# Mutating a minibinder against a STAS domain

A tyrosine stands beside a leucine on one helix of the target, a STAS domain-containing protein from Pseudomonadota, offering a binder both an aromatic ring and a hydroxyl group. The binder here is a helical miniprotein of 90 residues. All structures and effects on binding described below are inferred by computation, not measured.

Target sequence: MLNLPSTLTQDVAHDCLATLRSGLQAEPQTIVVDGASLQRFDSSALAVLLELRRECARIGKQFAVRSLPQRLRDLATLYGIDGLLTAA

Starting binder sequence: MSIEEALEILDEYYPESPLGKGLRKLREAYSREKAIELAEEAFEDAKEQLEIAEEQRKKGKFVYSEDFMRVMRQAVKVFKALIEKLKEEQ

Co-folded model of the target and the binder:
């Protein structure tokens, strides 16, 4: 299971993505990204999740999310990408 | 402007856009006032990210796909018009 940090805004998104991406190979066949710690964010959090989803598909593993803040899920809904963030 | 008129704008300018579907889902889940608030948040977010996109690309720190950028550009244009019309109807 991979954990989102407490802050995931555009200024840290690239480094956060690099860290999470490096952990994908060690994860099970279904990779769960947990957002329970996430407190401050913008749409770059969605961009990070979508890039992780794309990488999971590239390496043949399933992607799921859990415990995302409601405000982030609502933002995903408004941008039309909530269906790509499969619940674990 | 009514929600129906806003959806017509999305259909006319961005017929393949998920923005209309997203707004309808939020209106069904929340109140009209809450849906406007969420649209305003998305509009401000998209505007901010678009303003810094070139600088982030130069730094090699850009994480958005071109498809996501396209949706954000659409959001700025449509949400501004929609929010202004919805406020006038209140």
């Amino acid at each position: 299971m991979l954990n989102l940090p407490s802050t995931l805004t555009q200024d840290v998104a690239h480094d956060c993505l690099a860290t999470l991406r490096s952990g994908l190979q060690a994860e099970p066949q279904t990779i769960v990204v947990d957002g329970a710690s996430l407190q401050r964010f913008d749409s770059s959090a969605l961009a990070v999740l979508l890039e992780l989803r794309r990488e999971c598909a590239r390496i043949g593993k399933q992607f799921a999310v859990r415990s995302l803040p409601q405000r982030l899920r609502d933002l995903a809904t408004l941008y039309g990408i909530d269906g790509l963030l499969t619940a674990a | 402007m009514s929600i129906e008129e806003a959806l017509e704008i999305l259909d006319e300018y961005y017929p393949e856009s998920p923005l209309g579907k997203g707004l309808r889902k939020l209106r069904e889940a929340y109140s009209r006032e809450k849906a406007i608030e969420l649209a305003e948040e998305a509009f401000e977010d998209a505007k901010e990210q678009l303003e810094i996109a070139e600088e982030q690309r130069k730094k090699g720190k850009f994480v958005y796909s071109e498809d996501f950028m396209r949706v954000m550009r659409q959001a700025v244009k449509v949400f501004k018009a929609l929010i202004e019309k919805l406020k006038e109807e209140q």

Every mutation is made in the binder. Each trial is compared with the reference, the best design so far, which at first is the starting binder.

1. What follows from changing proline 18 to glutamate, glycine 22 to aspartate, aspartate 45 to glutamate and tyrosine 64 to methionine? Pro18 rests on target Gly80, Gly22 grazes target Thr77 and Leu78, Asp45 hydrogen-bonds to target Ser43 and Tyr79, and Tyr64 to target Ser43 and Ser44. The set is predicted to weaken binding greatly. No reliable binding arrangement emerges, perhaps because the hydrogen bonds around target Ser43 are disturbed.

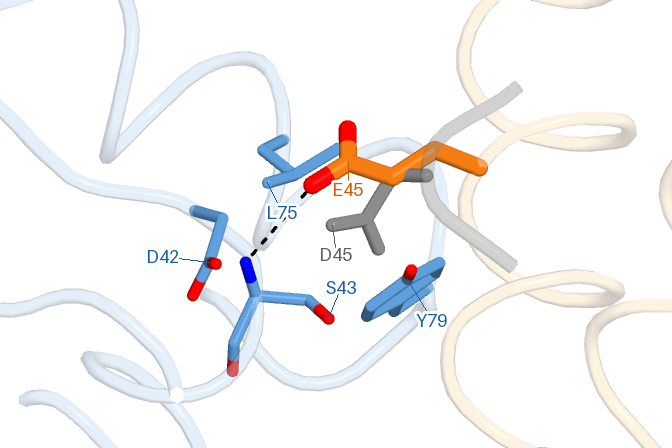
Aspartate 45 to glutamate, with the old side chain gray, the new one orange, and target Asp42, Ser43, Leu75 and Tyr79 blue. Each close-up shows one of several predicted models, with close polar atoms joined by dashes; the text counts only contacts that most of the models share.

2. How does the binder respond to leucine 26 to valine, tyrosine 30 to threonine and aspartate 45 to glutamate? Leu26 lies against target Asp74, Thr77 and Leu78, while Tyr30 hydrogen-bonds to target Asp74 and Asp45 to target Ser43 and Tyr79. This is predicted to be very harmful. The binder cannot be placed with confidence; the shorter side chains at 26 and 30 may cover less of the target helix.

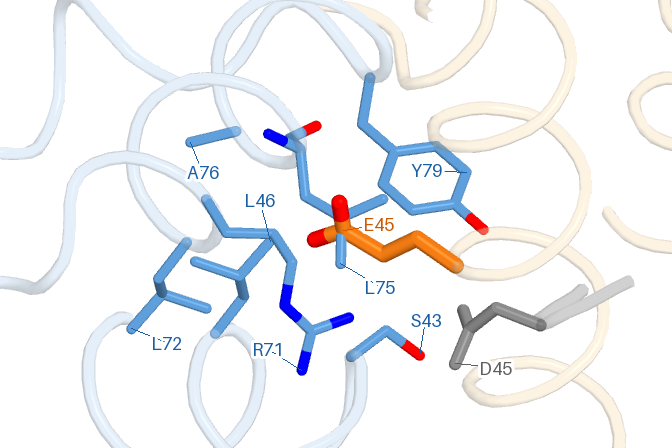
Aspartate 45 to glutamate, overlaid on the earlier pose, near target Ser43, Leu75 and Tyr79.

3. What about lysine 25 to glutamate, tyrosine 30 to leucine and valine 63 to threonine? Lys25 forms a salt bridge with target Asp82, Tyr30 bonds to target Asp74, and Val63 nestles against target Ala13, His14 and Ala47. Much weaker binding is predicted, with no dependable pose. Reversing a charge beside an aspartate and putting a hydroxyl in a largely nonpolar spot are both plausible costs.

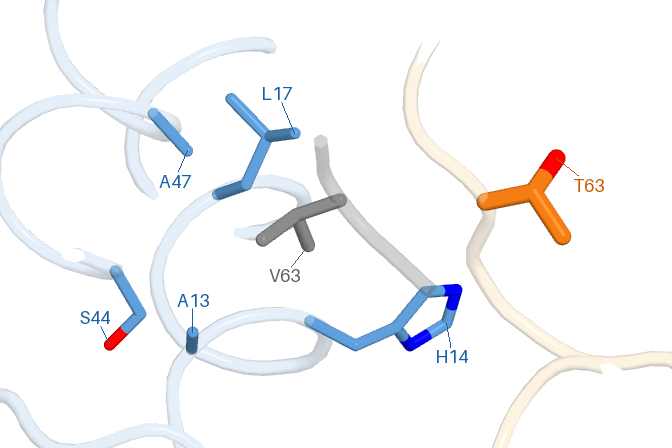
Valine 63 to threonine, overlaid on the earlier pose, near target Ala13, His14 and Ala47.

4. What comes of leucine 26 to lysine, tyrosine 64 to lysine and phenylalanine 68 to asparagine? Leu26 touches target Leu78, Tyr64 covers target Ser43, Ser44 and Ala47, and Phe68 meets target Leu46, Ala47 and Tyr79. The mutations are predicted to be severely harmful. The resulting complex is uncertain, but charged or polar groups probably make poor partners for these mostly hydrophobic surfaces.

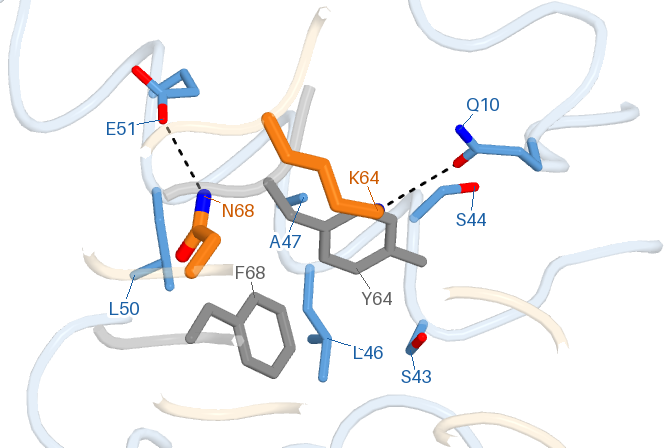
Phenylalanine 68 to asparagine and tyrosine 64 to lysine, with target Ser43, Ser44, Leu46 and Ala47.

5. How do glycine 22 to aspartate, leucine 26 to valine and lysine 61 to serine fare? Gly22 and Leu26, in the binder's second helix, face target Thr77 and Leu78, and Lys61 leans on target His14 from a loop. They are predicted to weaken binding sharply. No clear pose results; added bulk at 22 and reduced bulk at 26 might spoil the fit between the helices.

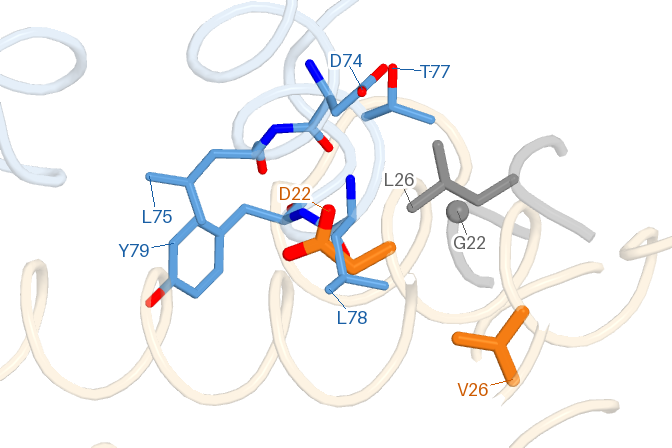
Leucine 26 to valine and glycine 22 to aspartate, overlaid on the earlier pose, near target Asp74, Thr77 and Leu78.

6. What is the effect of alanine 39 to serine, alanine 46 to leucine and serine 65 to asparagine? Ala39 only brushes target Leu78, Ala46 target Tyr79, and Ser65 target Glu51 and Arg54. The combination is predicted to be very harmful, leaving the binder's placement unresolved. Such light contacts do not explain the loss, though leucine may lack room at 46.

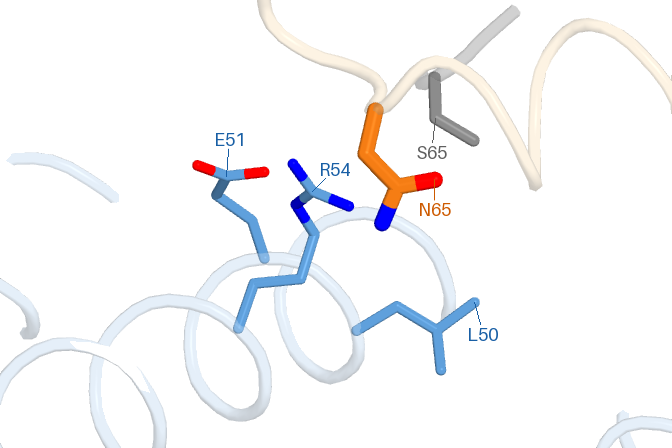
Serine 65 to asparagine, with target Leu50, Glu51 and Arg54.

7. What happens with tyrosine 30 to glutamate, glutamate 41 to phenylalanine and phenylalanine 68 to methionine? Tyr30 bonds to target Asp74, Glu41 forms a salt bridge with target Arg71, and Phe68 meets target Leu46, Ala47 and Tyr79. The set is predicted to strengthen binding greatly and becomes the reference. Binder Phe41, in the third helix, lies against target Arg71 and Leu75, while Met68 keeps the old partners and adds target Ser43. Better nonpolar packing probably outweighs lost hydrogen bonds to target Tyr79 and the like charge that Glu30 brings near target Asp74, though no mutation can be credited alone.

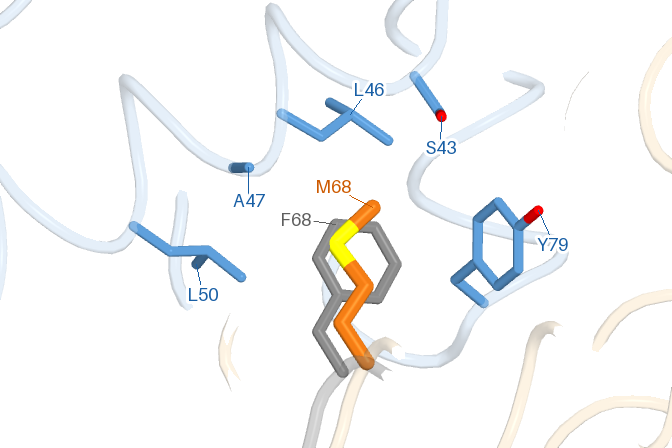
Phenylalanine 68 to methionine, with target Ser43, Leu46, Ala47 and Tyr79.

8. Where do leucine 38 to lysine, phenylalanine 41 to glutamate and lysine 61 to leucine lead? Leu38 touches target Asp74, Leu75 and Leu78, Phe41 covers target Arg71 and Leu75, and Lys61 meets target His14. They are predicted to weaken binding substantially. There is no trustworthy pose, but burying two charges against the target's leucines is likely to be costly.

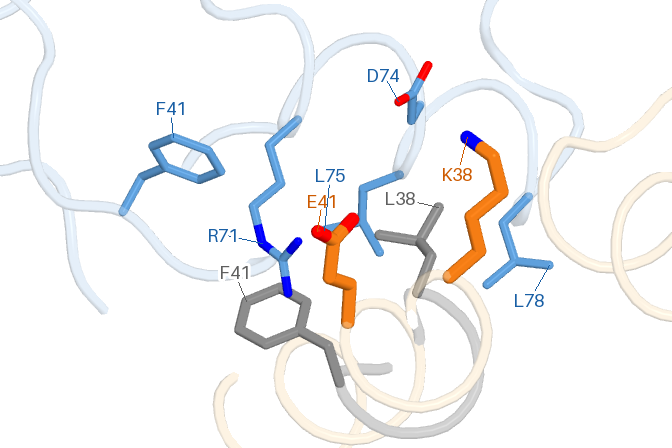
Leucine 38 to lysine and phenylalanine 41 to glutamate, overlaid on the earlier pose, near target Arg71, Leu75 and Leu78.

9. What results from glutamate 30 to proline, leucine 38 to methionine and alanine 39 to valine? Glu30 sits near target Asp74, Leu38 spans target Asp74, Leu75 and Leu78, and Ala39 skims target Leu78. The trial is predicted to be harmful. Pro30 makes no lasting contact, Val39 still only skims, and Met38 misses target Leu75. Binder Leu19 and Leu23 also leave target Leu78, so poorer coverage of the leucines may outweigh the relieved repulsion and the contacts gained elsewhere.

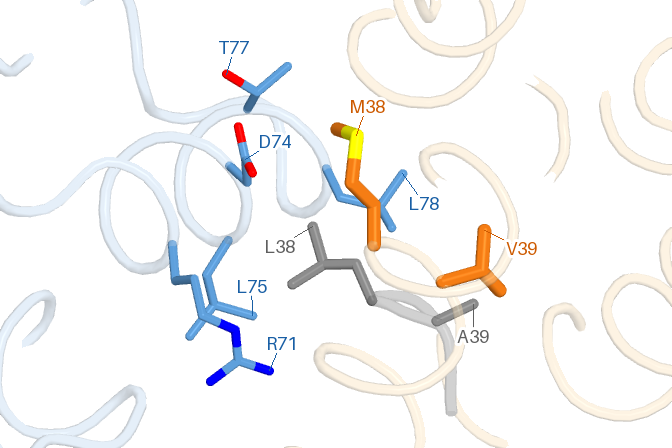
Leucine 38 to methionine and alanine 39 to valine, with target Asp74, Leu75 and Leu78.

10. How does the design take leucine 19 to phenylalanine, lysine 25 to asparagine, alanine 42 to leucine and glycine 60 to leucine? Leu19 touches target Leu78, Lys25 pairs with target Asp82, Ala42 grazes target Leu75, Leu78 and Tyr79, and the Gly60 backbone bonds to target His14. Binding is predicted to weaken greatly, and no convincing complex forms. Crowding by the larger side chains, or the missing salt bridge, could be responsible.

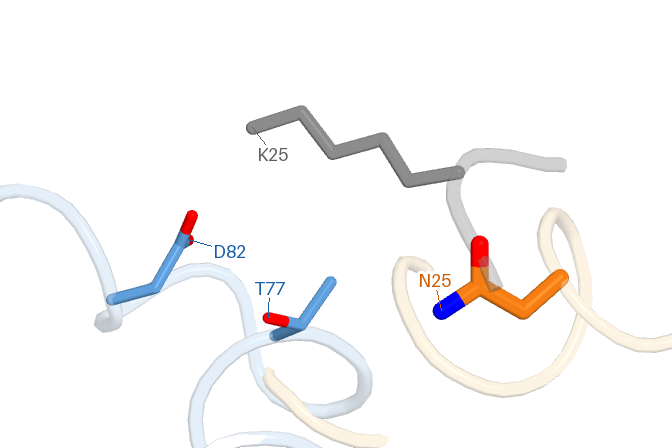
Lysine 25 to asparagine, overlaid on the earlier pose, near target Thr77 and Asp82.

11. What do phenylalanine 41 to glutamate, aspartate 45 to glutamate and valine 71 to leucine do together? Phe41 covers target Arg71 and Leu75, Asp45 bonds to target Ser43, and Val71 touches target Tyr79. They are predicted to be highly harmful. The pose is uncertain, but the ring at 41 is gone, and glutamate at 45 may be too long to preserve aspartate's hydrogen bonds.

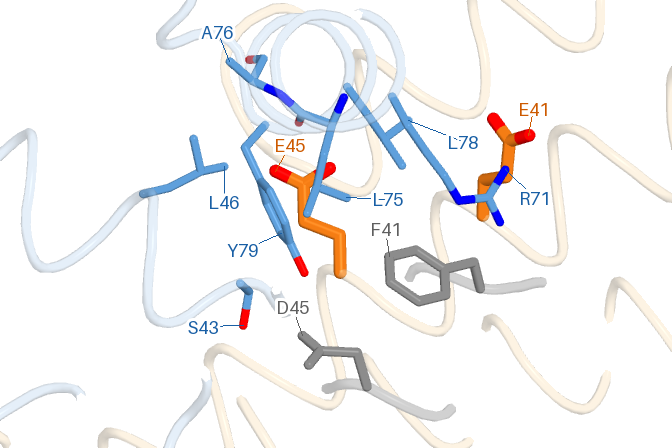
Aspartate 45 to glutamate and phenylalanine 41 to glutamate, overlaid on the earlier pose, near target Ser43, Arg71, Leu75 and Tyr79.

12. What if lysine 25 to glutamate and valine 63 to serine accompany phenylalanine 41 to glutamate and aspartate 45 to glutamate? The old residues contact target Asp82, Ala13, Leu75 and Ser43, respectively, among others. A large weakening of binding is predicted, without a settled pose. The extra negative charge may suit a site bearing several aspartates poorly.

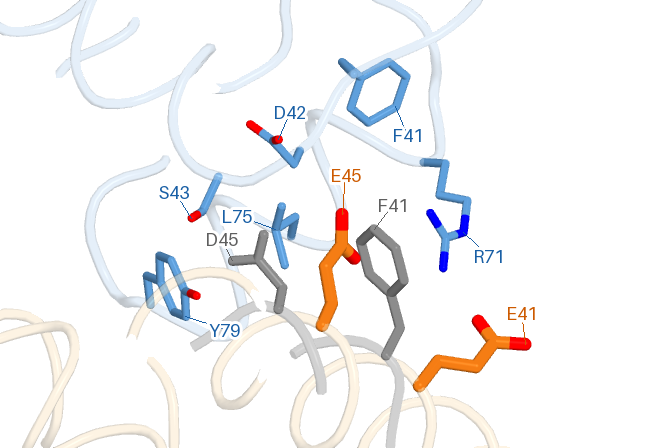
Aspartate 45 to glutamate and phenylalanine 41 to glutamate, with target Asp42, Ser43, Arg71 and Leu75.

13. What comes of tyrosine 13 to lysine, leucine 26 to isoleucine, arginine 32 to lysine and phenylalanine 62 to alanine? Only Leu26 has lasting contacts, with target Asp74, Thr77 and Leu78. The mutations are predicted to be helpful, and all pass into the reference. Ile26 keeps just target Leu78, Ala62 brushes target His14, and the new lysines stay clear. Binder Gly22 gains a backbone-to-backbone hydrogen bond with target Thr77, and binder Lys25 a salt bridge with target Asp74, suggesting that the second helix settles better despite some lost packing.

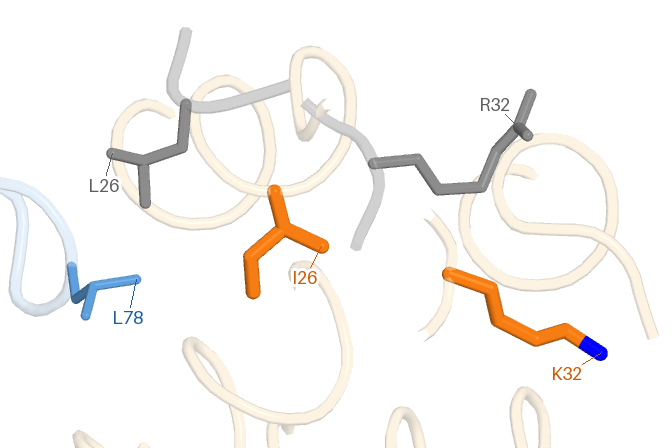
Leucine 26 to isoleucine and arginine 32 to lysine, with the old binder overlaid on the new pose and target Leu78 drawn.

14. How do leucine 19 to valine, isoleucine 26 to valine and phenylalanine 41 to leucine fare? Leu19 now rests on target Tyr79, Ile26 on target Leu78, and Phe41 on target Arg71 and Leu75. The set is predicted to weaken binding. Leu41 keeps both partners, but the valines scarcely reach the target and binder Gly22 loses its backbone bond. The smaller side chains probably leave the interface underfilled.

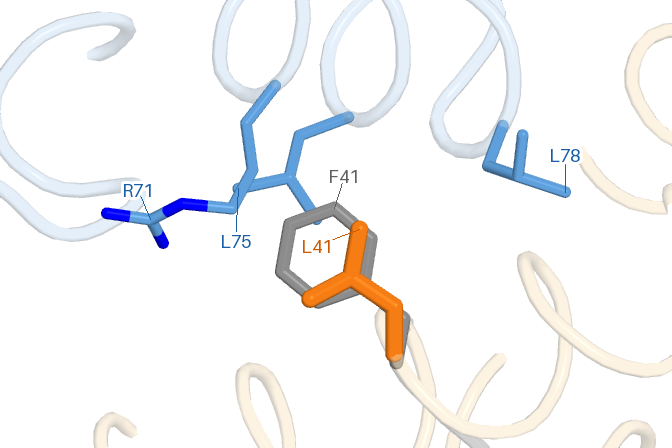
Phenylalanine 41 to leucine, with target Arg71, Leu75 and Leu78.

15. What is the effect of glycine 22 to glutamate, lysine 25 to glutamate and tyrosine 64 to methionine? Gly22 bonds to target Thr77, Lys25 pairs with target Asp74, and Tyr64 hydrogen-bonds to target Ser43 and Ser44. This trial is predicted to be very harmful. Glu22 touches target Thr77 and Leu78 without the backbone bond, Glu25 loses steady contact, and Met64 merely rests on target Ser43 and Ala47. The lost polar interactions are a likely cause.

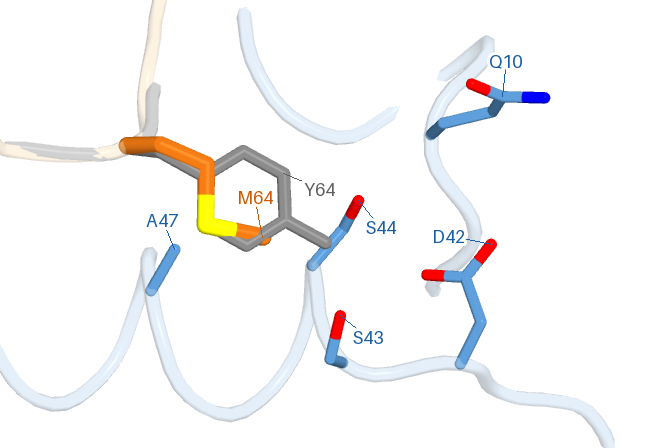
Tyrosine 64 to methionine, with target Gln10, Ser43, Ser44 and Ala47.

16. What follows from glutamate 12 to lysine, alanine 29 to methionine and phenylalanine 79 to tyrosine? Glu12 and Ala29 have no regular partner on the target, while Phe79, in the fourth helix, touches target Leu78. The mutations are predicted to strengthen binding and are kept. Binder Tyr79 retains that packing and adds a hydrogen bond to the backbone of target Leu78. Its hydroxyl plausibly explains the gain, although Lys12 and Met29, still out of contact, could act indirectly.

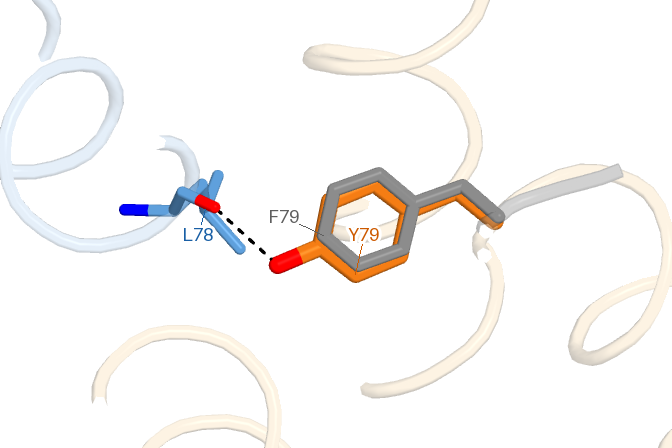
Phenylalanine 79 to tyrosine, with target Leu78.

The best design overall comes from trial 16 and carries the mutations of trials 7, 13 and 16. It is predicted to bind far more strongly than the starting binder, and its interface is modelled with confidence.

Final binder sequence: MSIEEALEILDKKYPESPLGKGLRKIREMESKEKAIELAEFAFEDAKEQLEIAEEQRKKGKAVYSEDMMRVMRQAVKVYKALIEKLKEEQ

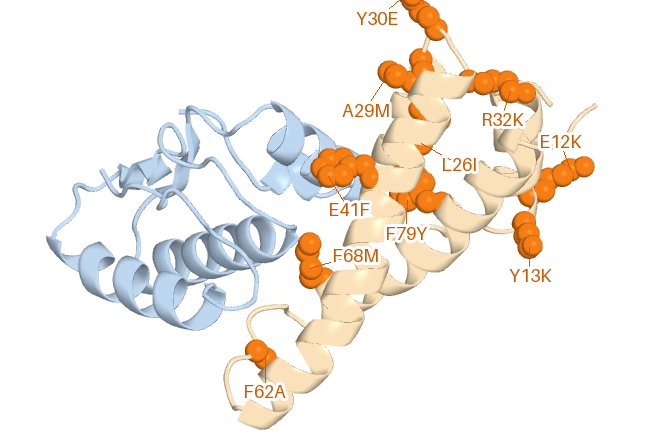
The whole final complex, with the target pale blue, the binder pale orange and the side chains that differ from the start as orange spheres.

The predictions favor a binder that surrounds target Leu75, Leu78 and Tyr79 with well-fitted nonpolar groups. On the binder, these are phenylalanine at 41, leucine at 19 and 38, isoleucine at 26, methionine at 68 and 72, and valine at 71, with a tyrosine at 79 that also bonds to the target backbone. Binder Val63 covers a separate patch at target Ala13, His14 and Ala47.

Around this core, they favor specific polar partners: binder Asp45 and Tyr64 for target Ser43, binder Gln49 and Gln56 for target Gln10 (both untested by mutation), and a lysine at 25 near the target's aspartates. Small residues appear to suit binder positions 22, 42 and 46, where the backbone itself hydrogen-bonds to the target.

They disfavor acidic residues at binder positions 22, 25 and 41, glutamate at 45, valine or lysine at 26, polar replacements at 38, 63 and 68, and removal of the tyrosine at 64. Since every trial changes several residues at once, each preference is an inference from mutations made in combination.